User: The target is a DUF2630 family protein from Amycolatopsis.

Target sequence: MGPTSRAITDRLATLLDEEHDLRTRALHHGGGLSDTEQARLRKLEDELDAVMRLLEQRRALSVFDDNDGAAPADEN

Starting minibinder sequence: SPEEIEKRKEDEFLRLFFEKASKAVRWAKEHLSKEDVEGLVQSFINIIKRYAPKSEVGKELIEELRELAAEP

Here is the predicted structure of the unmutated complex.
Amino acid sequence: MGPTSRAITDRLATLLDEEHDLRTRALHHGGGLSDTEQARLRKLEDELDAVMRLLEQRRALSVFDDNDGAAPADEN
Amino acid sequence: SPEEIEKRKEDEFLRLFFEKASKAVRWAKEHLSKEDVEGLVQSFINIIKRYAPKSEVGKELIEELRELAAEP
Repeated sequence: MGPTSRAITDRLATLLDEEHDLRTRALHHGGGLSDTEQARLRKLEDELDAVMRLLEQRRALSVFDDNDGAAPADEN
Repeated sequence: SPEEIEKRKEDEFLRLFFEKASKAVRWAKEHLSKEDVEGLVQSFINIIKRYAPKSEVGKELIEELRELAAEP
């Protein structure tokens, strides 16, 4: 368990919470998303995509960074 | 009816949430400890309970998250 891994998972949970909150509030308002809410939703989706790409990058970098150290042989 | 439409939208939002949460959990299972995976899953379960405590779809997705965390 590393602090970096917890920070990434906490951020992911926070972003998903905020996206769901925004969609739910728009539903309860009964009119769908305003222009401001649509822009915020797009920004949240962009941030989610960036976090997912960061996670995929960290997997790839971990293989390179740890090959000489204690990295398991997860590839050939 | 308006109530049926609102419920359908809520269920749709929960399924979108679940799809993204499942991807994050599967990544976590490959890279993080079991304790970290369980913590992440509990955070997602708490979110569903907060926003949709009475939703049957929400209850089903909670069980699916638990099953995903328990898979080898």

Advisor: All structures and binding outcomes discussed here are computed predictions, not measurements.

User: The first candidate is F44->M, in the binder's second helix. The starting design has no reliable pose on the target, so F44's contacts are unknown. Does this variant lose predicted affinity?

Advisor: Yes, predicted affinity is lost. The pose remains uncertain with methionine, so contacts cannot explain why. The starting design stays as the baseline.

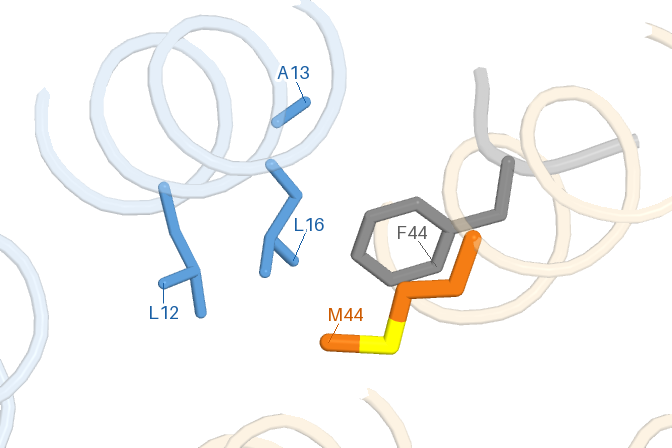
F44->M near target L12, A13 and L16, with the old side chain gray, the new one orange and target residues blue. Only one of the repeated predictions is pictured each time, with dashes for its possible hydrogen bonds; some don't hold up in repeat predictions, and the text doesn't count them.

User: Is F44->N, a polar substitution at the same position, predicted to strengthen or weaken binding?

Advisor: It is predicted to weaken it. Asparagine gives up a large nonpolar surface, but without a dependable pose, that cannot be tied to any contact.

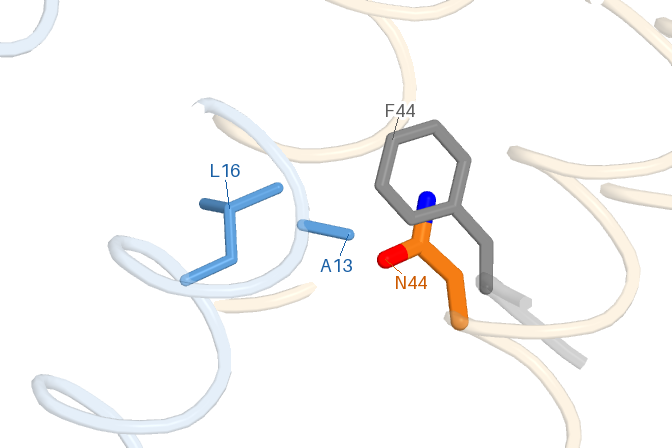
F44->N beside target A13 and L16.

User: Binder F17, in the first helix, also has no assignable contacts. Weaker or stronger: the binder with F17->I?

Advisor: Weaker, by prediction. A branched side chain replaces the ring, and the binder's placement is still too doubtful to supply a reason.

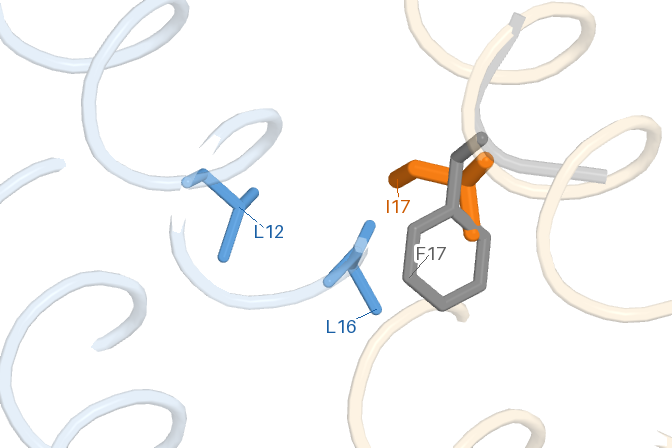
F17->I near target L12 and L16, with the old binder laid onto the new pose.

User: Does the smaller F17->V reduce how well the binder holds the target?

Advisor: Yes, the predicted hold is reduced. As with isoleucine, there is no trustworthy pose to interpret.

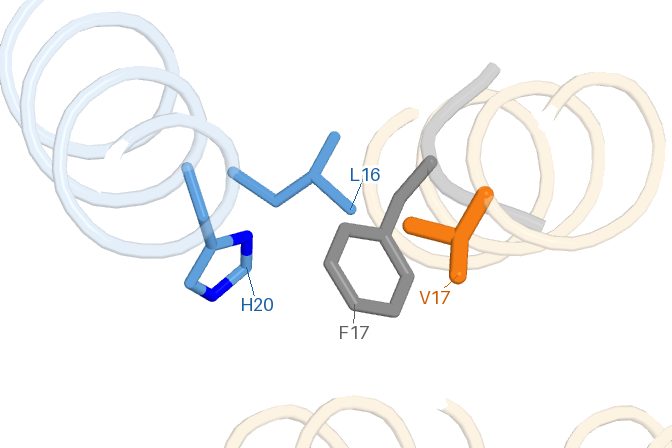
F17->V beside target L16 and H20.

User: F44->Y keeps the ring and adds a hydroxyl. Does this candidate lose affinity?

Advisor: Yes, computed affinity falls, and the pose is again unresolved. Phenylalanine is preferred over methionine, asparagine and tyrosine here, for reasons the structures leave open.

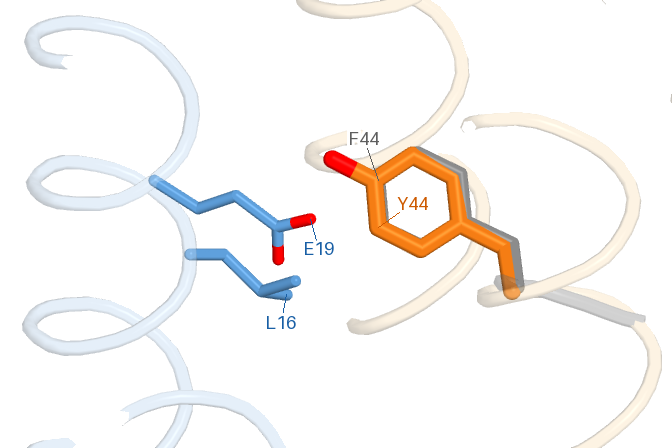
F44->Y near target L16 and E19, with the old binder superimposed on the new pose.

User: Binder L40 is in the second helix, its partners likewise unknown. Is L40->Y predicted to strengthen or weaken binding?

Advisor: It is predicted to weaken it. The bulkier residue brings no reliable pose, so the cause is unclear. The baseline is still the starting design.

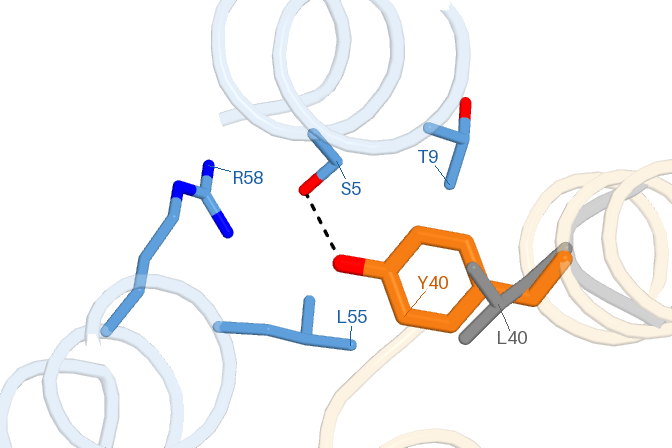
L40->Y near target S5, T9, L55 and R58, with the old binder overlaid on the new pose.

User: Binder F13, in the first helix, has no established contacts either. Weaker or stronger with F13->L?

Advisor: Much stronger, in the prediction. The binder now takes a well-defined pose, with L13 against target R23 and L27. Leucine may fit between the arginine's hydrocarbon stem and the target leucine better than a rigid ring does. F13->L is carried forward as the new baseline.

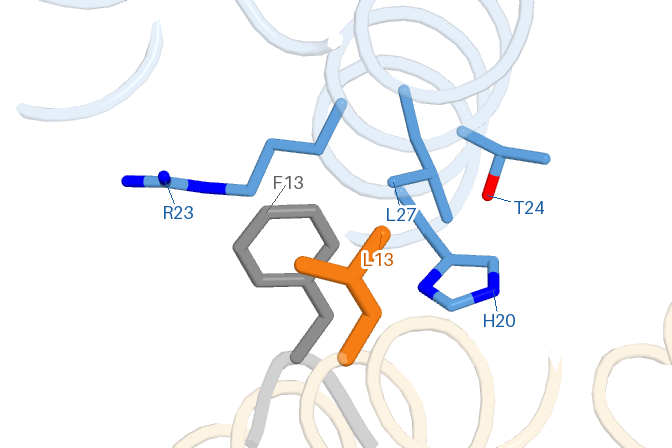
F13->L among target H20, R23, T24 and L27.

User: In this baseline, S43 on the binder's second helix only grazes target A13. Does S43->W loosen the hold?

Advisor: Yes, the modelled hold is greatly reduced. W43 presses against target D10 and A13. Binder A24 and L32 gain contact with target L12 and T9 respectively, and binder D36 forms a salt bridge with target R6, but binder L40 leaves target L12. The large ring probably shifts the binder into a poorer fit despite the added contacts.

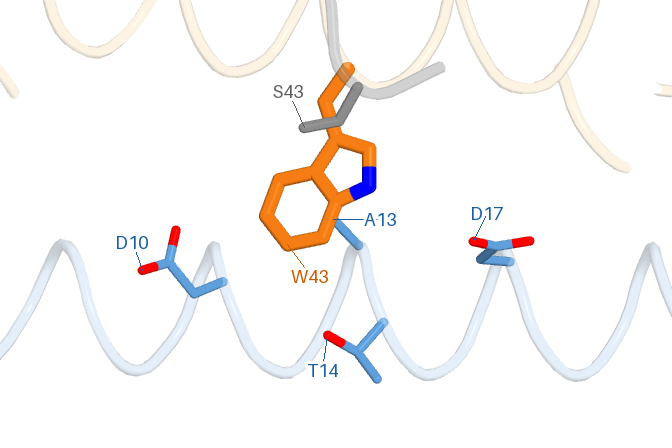
S43->W beside target D10, A13, T14 and D17.

User: Binder L16, in the first helix, rests against target R23. Does the L16->K variant lose affinity?

Advisor: Yes, it loses predicted affinity. K16 finds no stable partner, and the salt bridge from binder K20 to target E45 disappears. The likely cost is trading nonpolar packing for a positive charge next to an arginine.

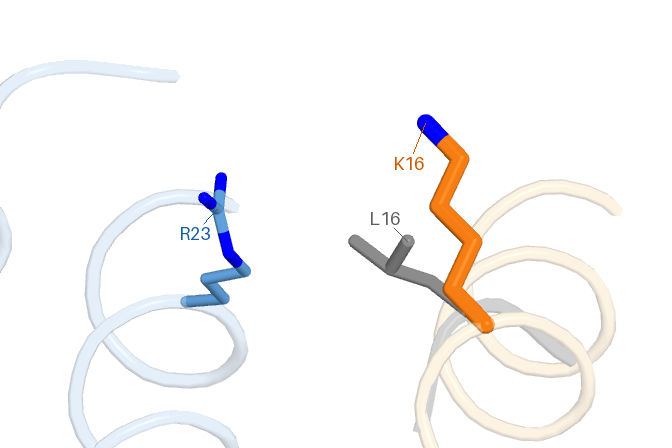
L16->K next to target R23.

User: Binder E6, early in the first helix, hydrogen-bonds to target H28. Is E6->S expected to strengthen or weaken binding?

Advisor: Neither; predicted binding stays about the same. Serine loses the hydrogen bond and just brushes target L27, suggesting that this bond contributes little. The baseline keeps E6.

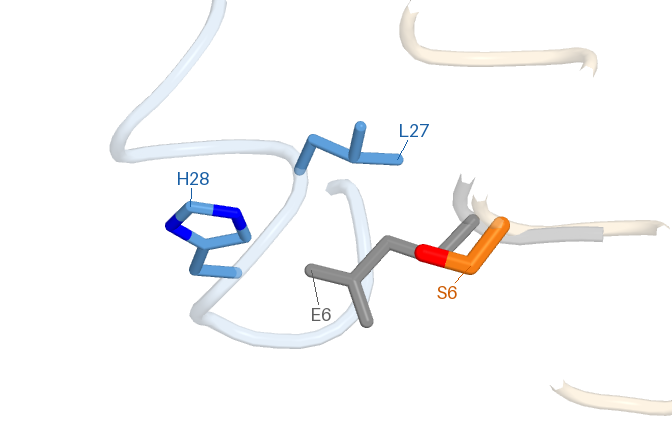
E6->S near target L27 and H28.

User: At the far end of that helix, binder H31 lies against target L55, E56 and R59. Weaker or stronger with H31->D?

Advisor: Weaker, as modelled. D31 makes only glancing contact with target L55 and R59. Binder A24 gains packing with target L12, and binder E30 a salt bridge with target R59, without making up the loss. Aspartate probably covers this patch less well, and target E56 may repel it.

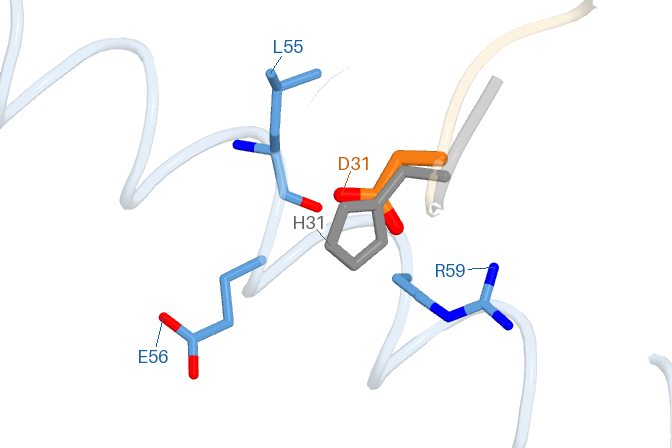
H31->D beside target L55, E56 and R59.

User: Binder L13 sits against target R23 and L27. Does L13->N reduce the binder's hold?

Advisor: Yes, the predicted hold drops sharply. N13 only skims target H20, R23 and L27. Asparagine is close to leucine in size but polar, which points to a need for nonpolar packing here.

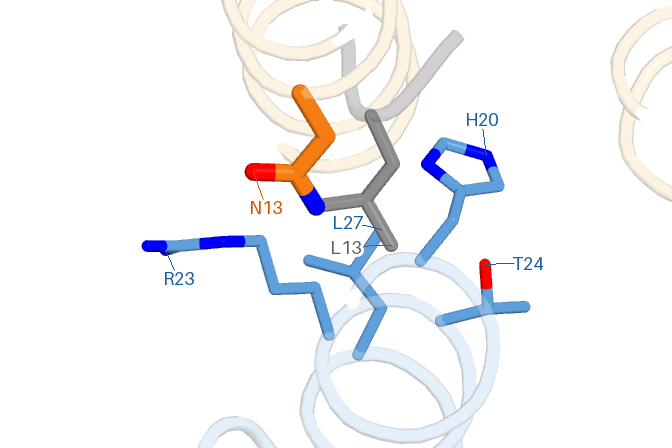
L13->N among target H20, R23, T24 and L27.

User: Binder A21, in the first helix, lightly touches target L16. Does the A21->I candidate lose affinity?

Advisor: Yes, a great deal of predicted affinity is lost. I21 still scarcely reaches target L16, while binder L16 loses its packing with target R23, and binder L40 with target L12. There may be too little room for isoleucine, so that it disturbs how the helices sit.

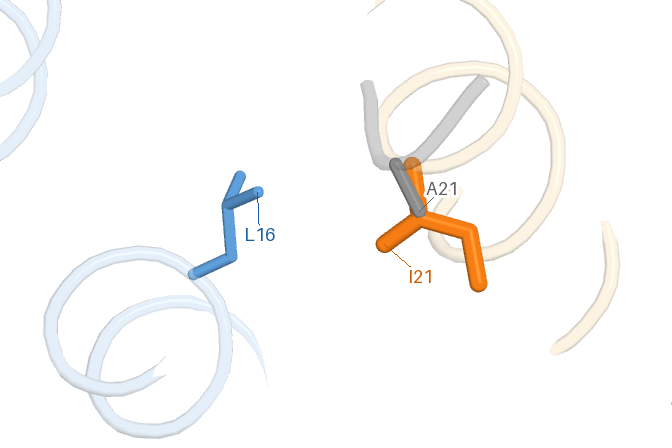
A21->I next to target L16.

User: Binder K20, in the first helix, lies along target L16 and E19 and forms salt bridges with E19 and E45, though it is near the target's like-charged R23. Is K20->Y predicted to strengthen or weaken binding?

Advisor: It is predicted to weaken it severely, and the binder no longer has a reliable pose. Tyrosine cannot form those salt bridges, which probably help position the binder and outweigh any repulsion from target R23.

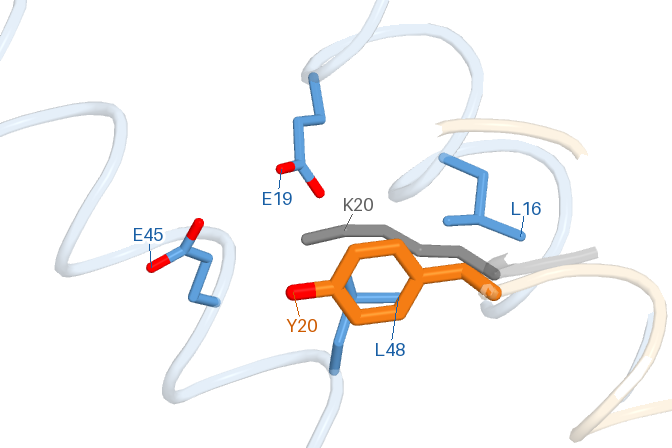
K20->Y among target L16, E19, E45 and L48.

User: Binder Y51, in the second helix, hydrogen-bonds to target D17 and D21 and leans on H20 and D21. Weaker or stronger with Y51->K?

Advisor: Neither; computed binding is about level. K51 forms salt bridges with both aspartates and rests against target D17 and H20. One way of engaging this acidic patch seems to replace the other. The baseline retains Y51.

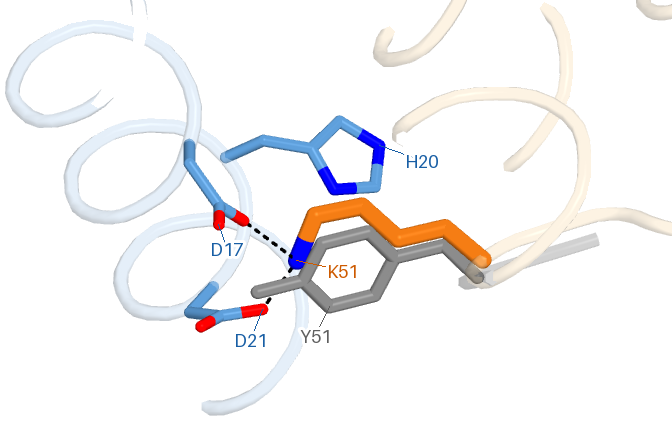
Y51->K beside target D17, H20 and D21.

User: L13->Q puts a longer amide where the binder's leucine meets target R23 and L27. Does it reduce the hold?

Advisor: Yes, the expected hold is far weaker. Q13 still contacts both residues, and binder D36 gains packing with target S5, but binder E10 loses its contact with target L27 and its hydrogen bond to H28. Taken with phenylalanine and asparagine, this suggests the site needs both leucine's shape and its nonpolar character.

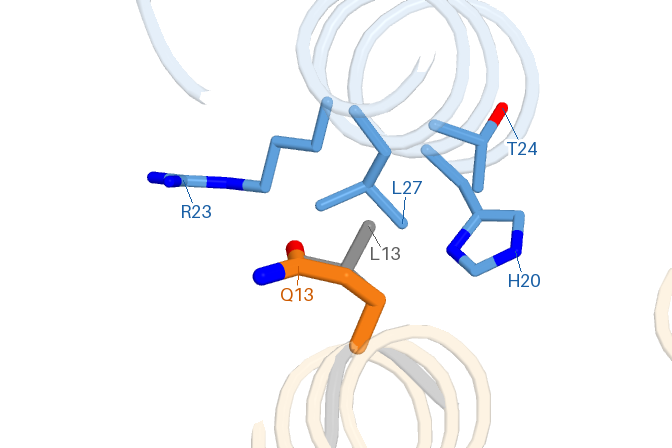
L13->Q among target H20, R23, T24 and L27.

User: Binder W27, in the first helix, covers target M52 and L55. Does the W27->K variant lose affinity?

Advisor: No, it gains a great deal of predicted affinity. K27 keeps both contacts and also reaches target E56, while binder L32 gains packing against target R58. Lysine's hydrocarbon stem may serve the nonpolar patch with less bulk, and its charge may suit E56, although no salt bridge is modelled. W27->K joins F13->L in the baseline.

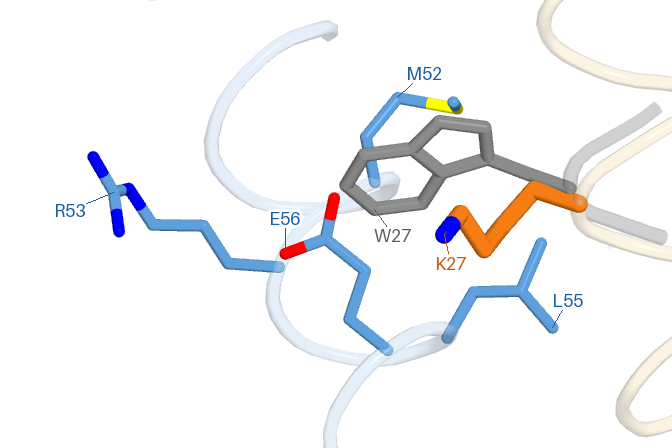
W27->K beside target M52, R53, L55 and E56.

User: Binder E30, late in the first helix, only brushes target R59. Is E30->L predicted to strengthen or weaken binding?

Advisor: Neither; predicted binding is about the same as the new baseline's. L30 merely grazes target A60, so this position seems peripheral. E30 stays.

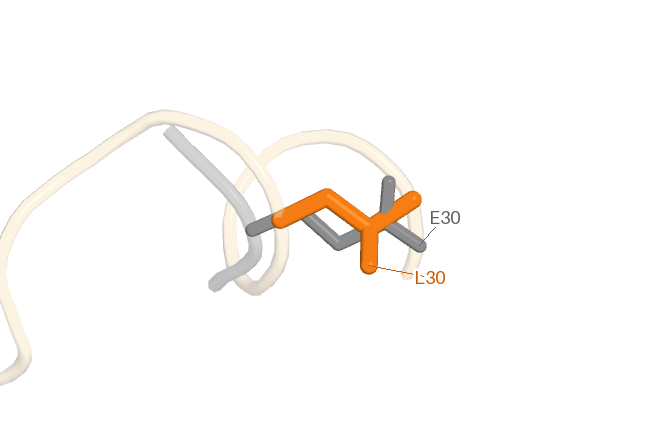
E30->L, with no target residue close enough to be drawn.

User: Binder L32, in the loop between the helices, nestles against target L55 and R58. Weaker or stronger with L32->M?

Advisor: Neither, by prediction. M32 keeps target L55, gives up R58 and reaches S5, I8 and T9. The flexible nonpolar side chain appears to exchange one set of contacts for a comparable one. The baseline keeps L32.

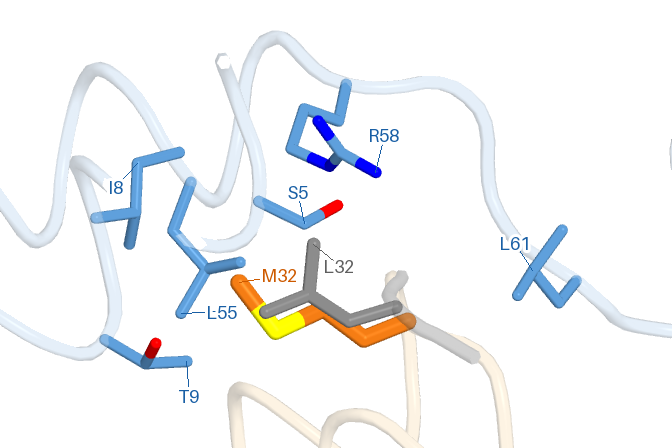
L32->M among target S5, I8, T9, L55, R58 and L61.

User: Which design is best overall?

Advisor: The one carrying F13->L and W27->K. It is predicted to bind far better than the start, with a confidently modelled interface.

Final sequence: SPEEIEKRKEDELLRLFFEKASKAVRKAKEHLSKEDVEGLVQSFINIIKRYAPKSEVGKELIEELRELAAEP

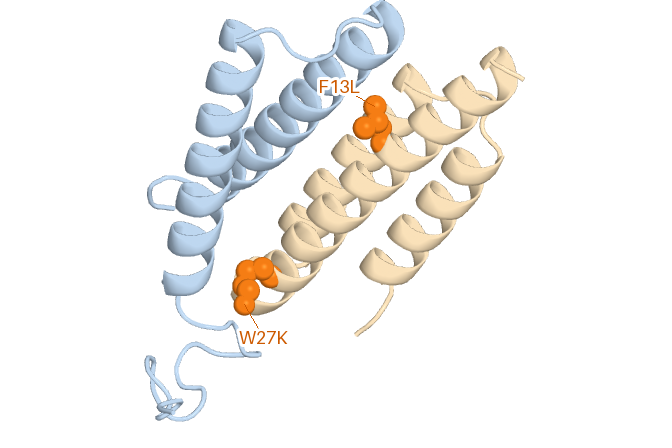
The whole final complex, with the target pale blue, the binder pale orange and the side chains that differ from the start as orange spheres.

User: What does this target want from a binder?

Advisor: The predictions favor nonpolar packing with well-placed charges alongside it. On the binder's first helix, they favor leucine at 13 against target R23 and L27, lysine at 20 bridging to target E19 and E45, and lysine rather than tryptophan at 27 across target M52, L55 and E56. Binder L16 on target R23, and binder H31 on target L55, E56 and R59, are also worth keeping.

Binder F17, A24, L40 and F44 cover the target stretch of T9, L12, A13, L16 and H20. The substitutions at 17, 40 and 44 all fare worse, though those comparisons lack reliable poses. Binder R50 pairs with target D17, and either tyrosine or lysine at 51 can engage target D17 and D21. The binder also tolerates serine at 6, leucine at 30 and methionine at 32.

The predictions disfavor added bulk at binder positions 21 and 43, phenylalanine or a polar amide at 13, and tyrosine at 20. They also disfavor replacing a packing residue with a charge that matches its target neighbor, as with lysine at 16 or aspartate at 31.